# Substitutions in a minibinder against coproporphyrinogen oxidase

The target is coproporphyrinogen oxidase from Bacteroidota, an enzyme of heme biosynthesis. Its site comprises an exposed β-strand, the flanking loops and a neighbouring, largely hydrophobic helical surface.

Target sequence: MFRDKVEAFMRQFQKDLYQALEKCDGGAKFSADEWEHEGGGGGISRVIENGAVLEKGGVNFSAVQGELSPQFLKMLQMPDPAYFATGVSVVMHPHSPMVPITHMNVRYFEAGNGQAWFGGGIDLTPIYLDVKQAREFHEQMKAVCDKHHPSYYPEFKKWADDYFYNEHREETRGVGGIFFDRLMATDEISMEERLAFVHDVAYAFIPFYTSIMNQNRDLPHGEREKQWQLIRRGRYVEFNLVYDRGTKFGLLTKGRIESILMSLPTHASWHYNFKPESGSPEEKTQQHLKKDIDWLNAQ

Starting binder sequence: NDPYSVDLSIERLPDGRTVRFTFYFPETGKEYEVKLDLDKVERALRFEVEFTDDGLRIKFAYFEGGREVEIVFFLPADRR

The two are predicted to dock like this:
């Protein structure tokens, strides 16, 4: 009953999102790949390639059920292996180094013992830092969070900073955003109220990212900027292959390998001993890839 | 004086089941491919890049057909 309501929301959001991205991009359409999950249910993978703005992107819906492995049962501390999970996962890799990479996810998990929770988040990875855009992004995330609870933005912003972090590089993937998990019902907040929050997070993504696409799509760039983009994409690949736990359960995607590959850019580079030129926009960007920056008040 | 770089391209082939990782080393012109069959790869893909004083090490590991496959590329920093 409630799971059906959540699944219907996830299906509608996927459709609204990929159609909005198609319209904004103007150069390509999202394909469709419908798939079935062995334990029941399935999903729809929507992929765009070679668009006017987007080089590669995915908007993936799933609604699956089955039984958790003994290892996952222990990790989640659950006695009943039955589960249901539904969600949407999104990643966008633009052609232009001037248009940020973005990732978002919204998910719902329901255990056989009746426990249920939401998880999700939105993060932004500029290749070239635009402080105003980073501030505006965090202002929008705060506005969505504050509509629902005053503790959400400070907690979820901090969580995103800690999660999207390349420890071996001592740098963040981008400028963070919000990240949350295990968002359960309490005596004070119902699952319906949690769904309302997740719905608003999801639908805030559409105007947020399409605005950034339109603002930045025609900004000039050349070989220098493309080379920096490829280097930054290398760091993105490292995070996704080493640290990304957004698919650690493998429950919301076609398969773990497929999910990881969907998130990766088509091209990336590594350069031995690369250092940005002193005073350059590349150096400025690299210096701001840190946890705990107060983007709301950034100069 | 820069010893090397590596370019990676990741391409899903038209069959929809095969993903090709191509590592290109501009300084030598060498190219290496890893093809993954999405229906046969059974475990998490592991990817490591290590830059040391001695060179670049890339490790690419996955599990296919009941066996772990590990591929290591090493390009020395000093070619003399």
């Amino acid at each position: 009953m409630f799971r059906d309501k959540v699944e219907a929301f996830m299906r509608q959001f996927q459709k609204d999102l990929y159609q909005a991205l198609e319209k904004c991009d103007g150069g390509a359409k999202f394909s469709a790949d419908e798939w079935e999950h062995e334990g029941g249910g399935g999903g729809i993978s929507r992929v765009i390639e070679n668009g006017a703005v987007l080089e590669k992107g995915g908007v993936n819906f799933s609604a699956v059920q089955g039984e958790l492995s003994p290892q996952f049962l222990k990790m989640l501390q659950m006695p009943d292996p039955a589960y249901f999970a539904t969600g949407v996962s999104v990643v966008m890799h633009p052609h232009s180094p001037m248009v940020p990479i973005t990732h978002m996810n919204v998910r719902y998990f329901e255990a056989g013992n009746g426990q249920a929770w939401f998880g999700g988040g939105i993060d932004l990875t500029p290749i070239y830092l635009d402080v105003k855009q980073a501030r505006e992004f965090h202002e929008q995330m705060k506005a969505v969070c504050d509509k629902h609870h005053p503790s959400y933005y400070p907690e979820f912003k901090k969580w995103a900073d800690d999660y999207f972090y390349n420890e071996h590089r001592e740098e963040t993937r981008g400028v963070g955003g919000i990240f949350f998990d295990r968002l359960m019902a309490t005596d004070e907040i119902s699952m319906e109220e949690r769904l309302a929050f997740v719905h608003d997070v999801a639908y805030a993504f559409i105007p947020f990212y399409t605005s950034i696409m339109n603002q930045n799509r025609d900004l000039p760039h050349g070989e220098r900027e493309k080379q920096w983009q490829l280097i930054r994409r290398g760091r993105y690949v490292e995070f996704n292959l080493v640290y990304d736990r957004g698919t650690k359960f493998g429950l919301l995607t076609k398969g773990r390998i497929e999910s990881i590959l969907m998130s990766l850019p088509t091209h990336a580079s590594w350069h031995y001993n690369f250092k940005p030129e002193s005073g350059s926009p590349e150096e400025k960007t690299q210096q701001h890839l840190k946890k705990d920056i107060d983007w709301l008040n950034a100069q | 004086n820069d010893p090397y770089s590596v370019d990676l391209s990741i391409e899903r082939l038209p069959d929809g089941r095969t993903v090709r990782f191509t590592f290109y080393f501009p300084e030598t012109g060498k190219e290496y491919e890893v093809k993954l069959d999405l229906d046969k790869v059974e475990r998490a893909l592991r990817f490591e890049v290590e830059f040391t004083d001695d060179g670049l090490r890339i490790k690419f590991a996955y599990f296919e057909g009941g066996r772990e496959v590990e591929i290591v590329f090493f390009l020395p920093a000093d070619r003399r």

All structures and outcomes described here are model predictions rather than experimental results.

The binder has 80 residues, so higher numbers always denote the target. Binder Tyr4, Val6, Leu8 and Ile10 form backbone hydrogen bonds with target Tyr272, Trp270, Ala268 and Thr266, respectively. On the binder's fourth strand, Phe47, Val49 and Phe51 gather around Trp270.

## 1. I10K+F51Y

Binder Ile10 rests against Leu264 and pairs with Thr266, while Phe51 covers Trp270, His271 and Tyr272. Relative to the starting design, the modelled interface deteriorates. The binder cannot be placed reliably; a charge beside hydrophobic Leu264 is one possible cause.

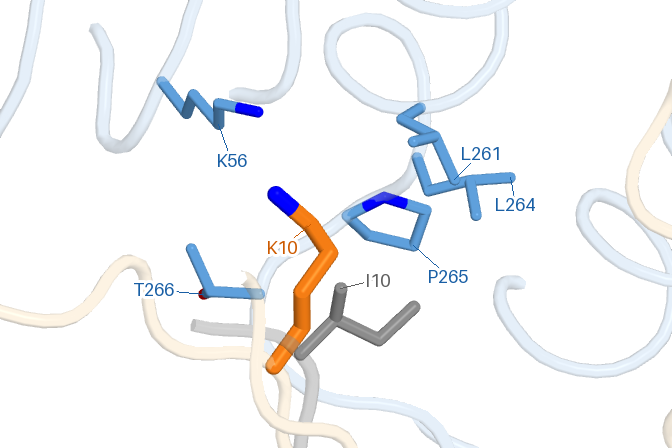
I10K near target Leu264 and Thr266, with the old side chain gray, the new one orange and target residues blue. In every panel, a dashed line is a polar contact in that particular model; the text follows the consensus of the predictions, so the two can differ.

## 2. F51H+T52Y

Phe51 lies along target residues 270–272, and its neighbour Thr52 grazes Tyr272. Replacing both brings a predicted loss. Placement is too uncertain for contacts to explain it.

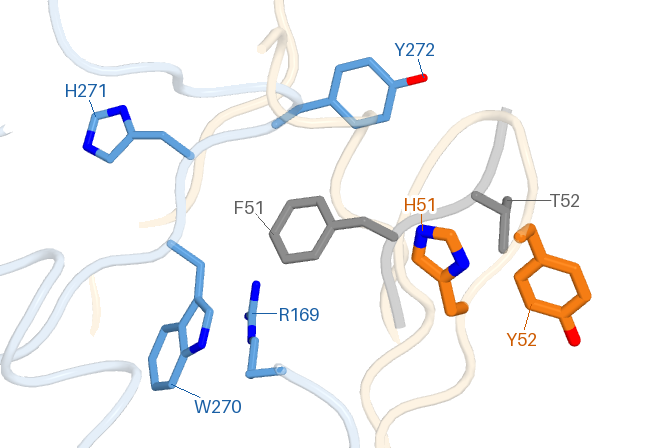
F51H+T52Y overlaid on the earlier pose, near target Trp270, His271 and Tyr272.

## 3. L38F+F51L

Leu38, in a binder loop, contacts Ile257, while Phe51 covers the end of the target strand. Predicted affinity is essentially unchanged, and the starting design stays. The binder shifts, with Phe38 reaching Leu251, Ile257 and Leu261 but Leu51 only brushing Tyr272. Gains at one end may offset losses at the other.

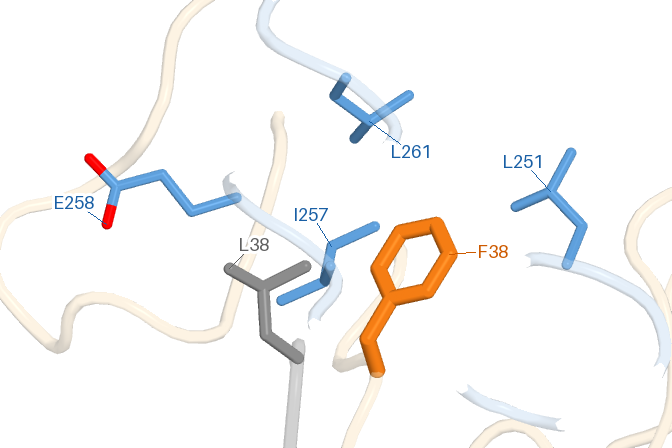
L38F beside target Leu251, Ile257 and Leu261.

## 4. Y4M+L38V

Both positions sit in binder loops, Tyr4 against Tyr272 and Leu38 against Ile257. The modelled interface improves, making this the running best. Met4 preserves the backbone bond and packing with Tyr272, Val38 meets Glu258, and binder Phe21 gains Leu264. The binder may settle more closely, though neither substitution is isolated.

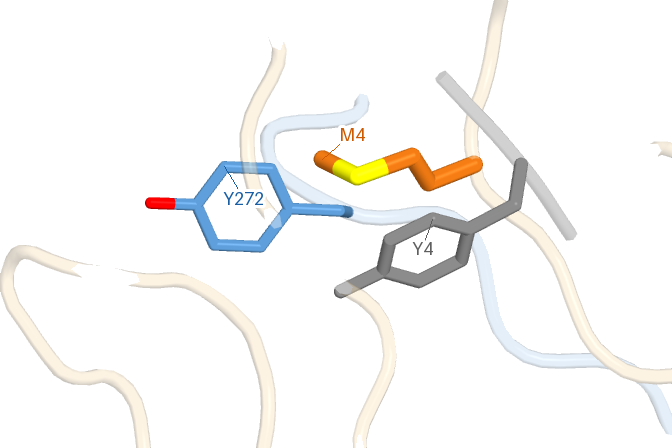
Y4M beside target Tyr272.

## 5. F21Y+L45K

Phe21, on the second strand, contacts Leu261 and Leu264; Leu45, on the fourth, contacts Leu241 and Leu261. The pair is predicted to be harmful. Tyr21 merely skims Leu241, as Lys45 does Val242, and the repositioned binder loses Ile10's bond to Thr266. This leucine-rich patch probably disfavors polar groups.

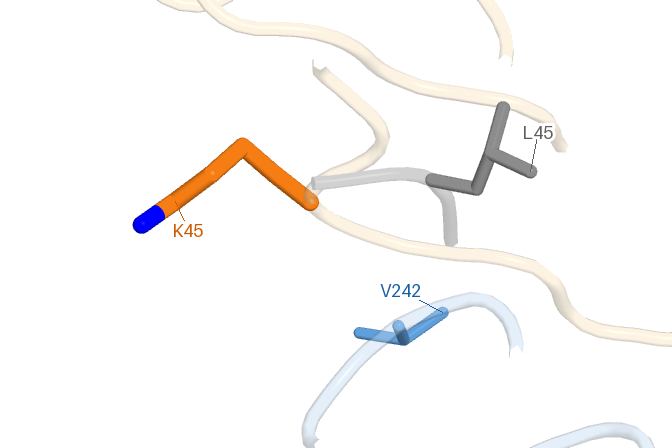
L45K near target Val242, with the old binder overlaid on the new pose.

## 6. R12F+G16Y+V49T+F51L

First-strand Arg12 forms a salt bridge with Glu258, Val49 contacts Glu238 and Trp270, and Phe51 meets Tyr272; loop residue Gly16 has no stable partner. Predicted affinity is lower. The binder moves: Thr49 hydrogen-bonds to Arg169, Glu238 and Trp270, Phe12 meets Leu261, and Leu51 spans residues 270–272. These contacts apparently fail to repay the lost salt bridge and lost packing at Met4 and Leu45.

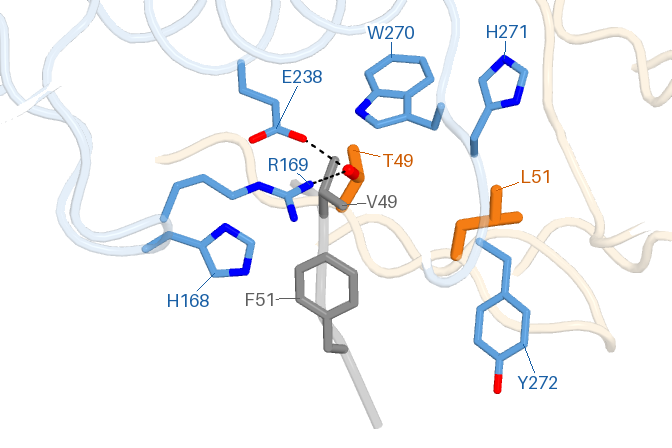
V49T+F51L near target Arg169, Glu238, Trp270 and Tyr272.

## 7. A44H+L45M

On the fourth strand, Ala44 grazes Ile257, and Leu45 bridges Leu241 and Leu261. The result is a large predicted loss. His44 finds no lasting partner, Met45 retains only Leu241, and Met4 loses its packing against Tyr272, suggesting poorer hydrophobic coverage.

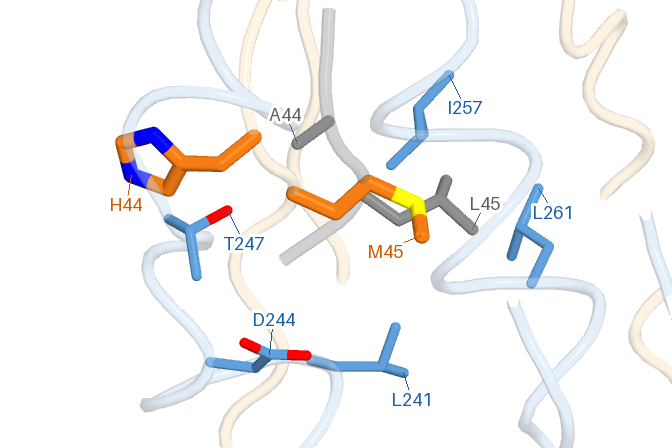
A44H+L45M near target Leu241, Ile257 and Leu261.

## 8. N1S+P26N+R43E+A44I

Loop residues Asn1 and Pro26 make no lasting target contact, while Arg43 and Ala44 only brush Ile257. Predicted affinity is much higher, and all four substitutions enter the running best. Ile44 lies against Leu241 and Ile257, while Glu43 lightly touches Arg245, Leu251 and Ile257. Leu8 gains packing with Ala268, although Leu45 leaves Leu241. Hydrophobic bulk at position 44 plausibly helps, but its share cannot be separated.

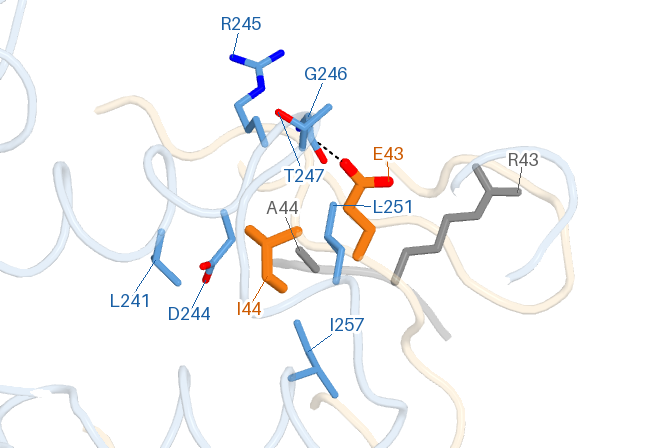
R43E+A44I near target Leu241, Arg245 and Ile257.

## 9. V6Q+V19N+L36R+I44L

Val6 pairs with Trp270, Val19 and Leu36 meet Leu261 from the second and third strands, and Ile44 bridges Leu241 and Ile257. The modelled interface deteriorates sharply. No dependable arrangement emerges, perhaps because polar and charged groups replace Leu261's hydrophobic partners.

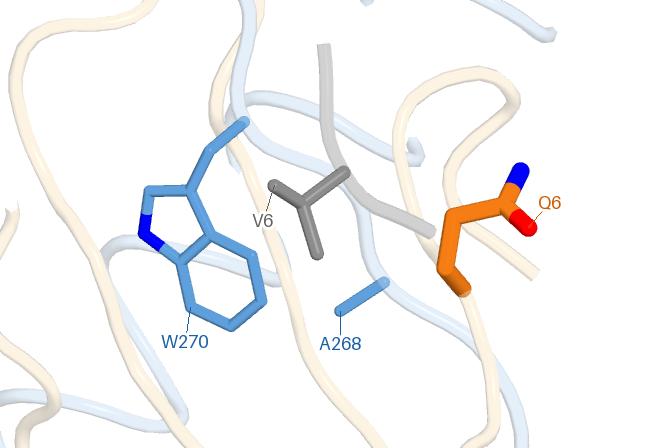
V6Q overlaid on the earlier pose, near target Ala268 and Trp270.

## 10. F47A+F51I

Phe47 nestles among Val237, Glu238, Leu241 and Trp270, while Phe51 covers residues 270–272. A large predicted loss follows. In the displaced binder, Ala47 only grazes Leu251 and Ile51 has no stable contact. Removing both rings probably strips the fourth strand of its anchorage.

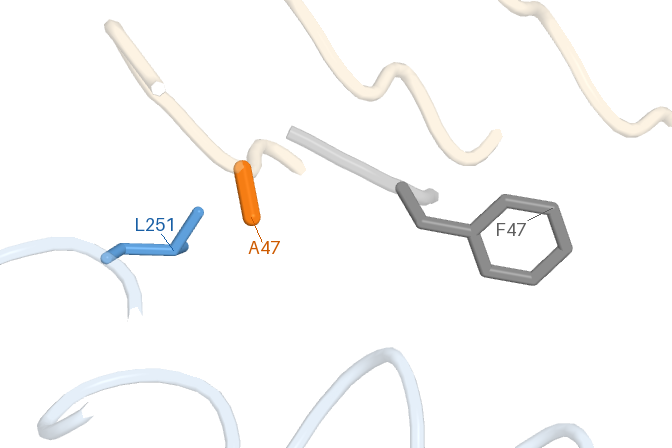
F47A near target Leu251, with the old binder overlaid on the new pose.

## 11. V6H+L8S+V41L+F51W

Val6 and Leu8 pair with the target strand, Leu8 also lying against Ala268 and Trp270. Loop residue Val41 meets Ile257, and Phe51 meets residues 270–272. The combination is predicted to be very harmful. Placement becomes uncertain, and losing leucine's cover over Trp270 is one candidate explanation.

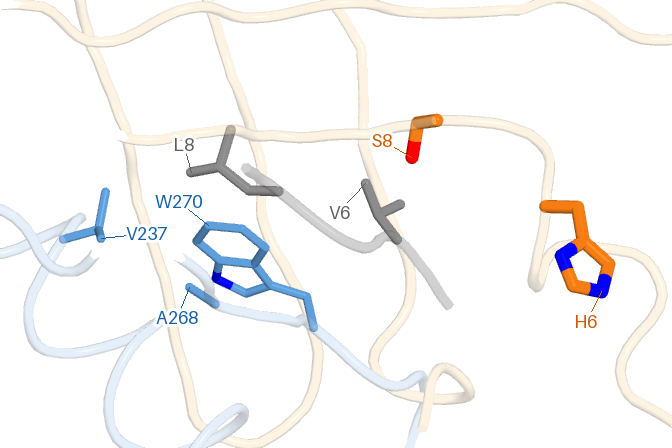
V6H+L8S overlaid on the earlier pose, near target Val237, Ala268 and Trp270.

## 12. P3N+R12W

Pro3, in the opening loop, has no stable partner, whereas Arg12 forms its salt bridge with Glu258. Predicted affinity is lower. Trp12 spreads across Glu258, Leu261 and Met262, and Ser9 bonds to His267, but Phe21 loses Leu261. The added surface may not compensate for the missing charge pair, or replacing proline may loosen the loop.

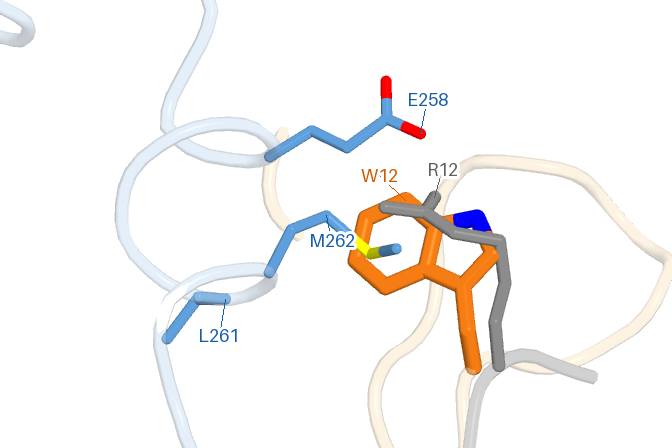
R12W beside target Glu258, Leu261 and Met262.

## 13. D7P+V49I+F51V

First-strand Asp7 brushes Ala268 and Ser269, Val49 contacts Trp270, and Phe51 spans residues 270–272. The modelled interface deteriorates greatly. Pro7 and Ile49 keep their predecessors' partners, but Val51 retains only Tyr272. Reduced coverage may contribute, as may proline's poor fit within a β-strand.

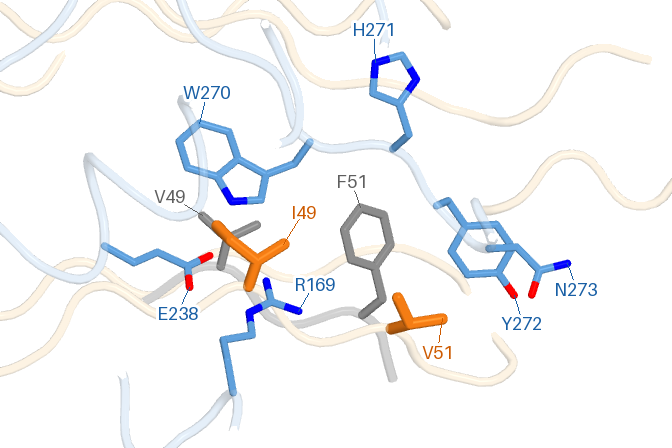
V49I+F51V near target Trp270, His271 and Tyr272.

## 14. V19T+E42L+F47L

Val19 contacts Leu261, Glu42 has no steady partner, and Phe47 sits between a target helix and Trp270. These substitutions produce a large predicted loss. Thr19 keeps Leu261 and Leu42 skims Ile257, while Leu47 holds Leu241 and Trp270 but loses Val237 and Glu238. An underfilled pocket and added polarity beside Leu261 are both plausible causes.

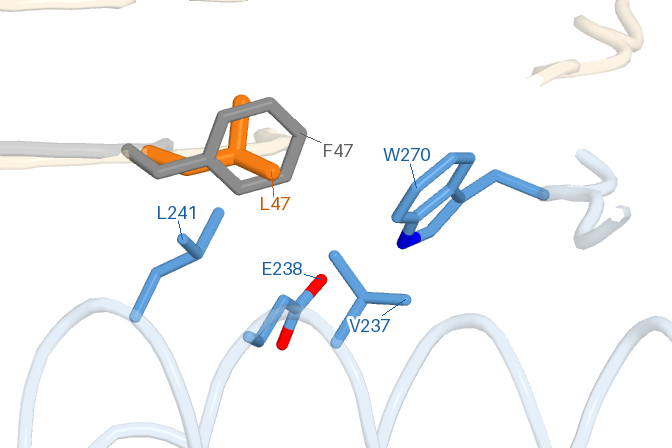
F47L among target Val237, Glu238, Leu241 and Trp270.

## 15. M4F+F47W

Met4 lies against Tyr272, and Phe47 occupies the pocket beside Trp270. The change is predicted to be harmful. Phe4 reproduces methionine's contacts, but Trp47 loses Glu238 and Trp270, and Leu8 loses its packing with Ala268. The larger ring may not fit the pocket's shape.

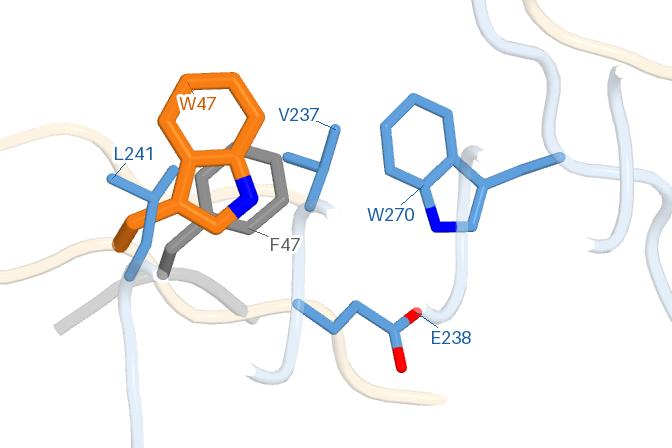
F47W among target Val237, Glu238, Leu241 and Trp270.

## 16. D7H+R12W+F51H

Asp7 grazes Ala268 and Ser269, Arg12 pairs with Glu258, and Phe51 covers residues 270–272. The outcome is a predicted gain, and this variant becomes the running best. His7 contacts Leu230 and hydrogen-bonds to His267, while Trp12 covers Glu258, Leu261 and Met262. His51 meets Tyr272 and bonds to the Asn273 backbone. Further hydrogen bonds join Asp2 to His271, Ser9 to His267 and Thr52 to Tyr272. Because R12W and F51H each appear in earlier losing variants, His7 or the combination may make the difference.

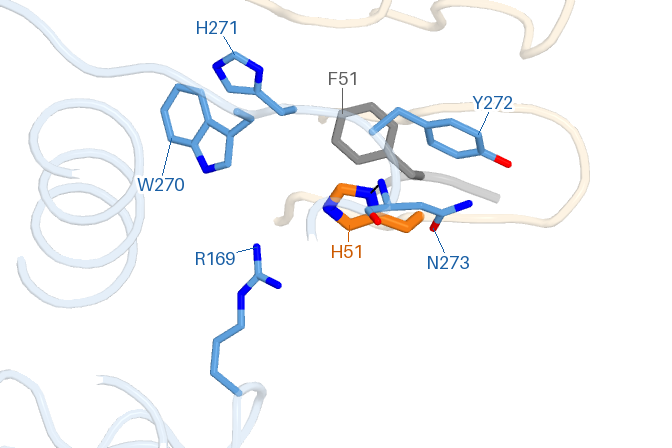
F51H near target Tyr272 and Asn273.

## 17. V6I+L8K+F21Y+F60L

Val6 and Leu8 pair with the target strand, Phe21 contacts Leu261 and Leu264, and fifth-strand Phe60 brushes Leu241. Predicted affinity is far lower. The binder has no reliable placement, possibly because lysine and the tyrosine hydroxyl enter hydrophobic surroundings.

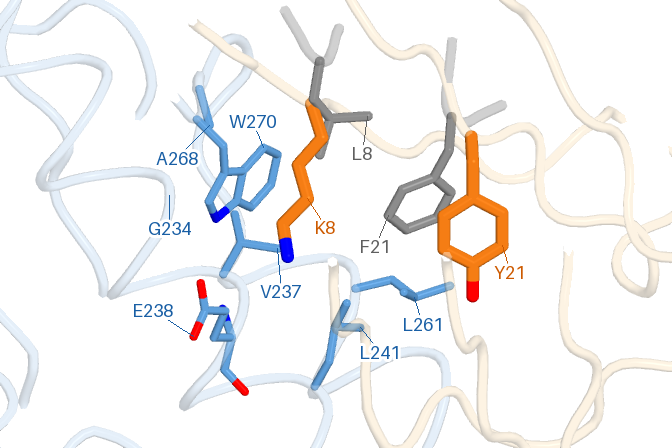
L8K+F21Y overlaid on the earlier pose, near target Leu261, Ala268 and Trp270.

## The final design and what the predictions favor

Variant 16 is the best overall, a large predicted gain over the start. It carries N1S+Y4M+D7H+R12W+P26N+L38V+R43E+A44I+F51H.

Final binder sequence: SDPMSVHLSIEWLPDGRTVRFTFYFNETGKEYEVKLDVDKVEEILRFEVEHTDDGLRIKFAYFEGGREVEIVFFLPADRR

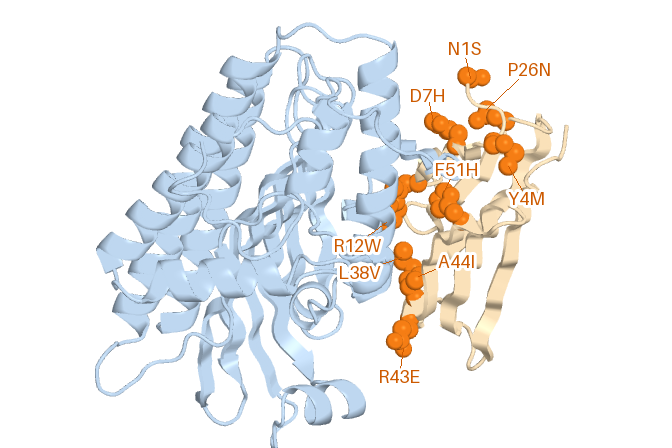
The final complex, with the target pale blue, the binder pale orange and side chains that differ from the start as orange spheres.

The predictions favor a binder that pairs with the target strand through backbone positions 4, 6, 8 and 10 and covers the adjacent helices with hydrophobic side chains. Leu8, Phe47 and Val49 surround target Trp270, and phenylalanine appears to suit position 47 better than smaller or larger residues. Ile44 bridges target Leu241 and Ile257, while nonpolar residues at 10, 19, 21 and 36 cover Leu261 and Leu264. At the margins, hydrogen-bonding histidines at 7 and 51 are favored together with Trp12, although none is shown to help alone.

The predictions disfavor variants that put polar or charged groups at 8, 10, 19, 21, 36 or 45, proline in the pairing strand, or a small branched residue at 51. Since every variant combines substitutions, these preferences for individual positions remain inferences.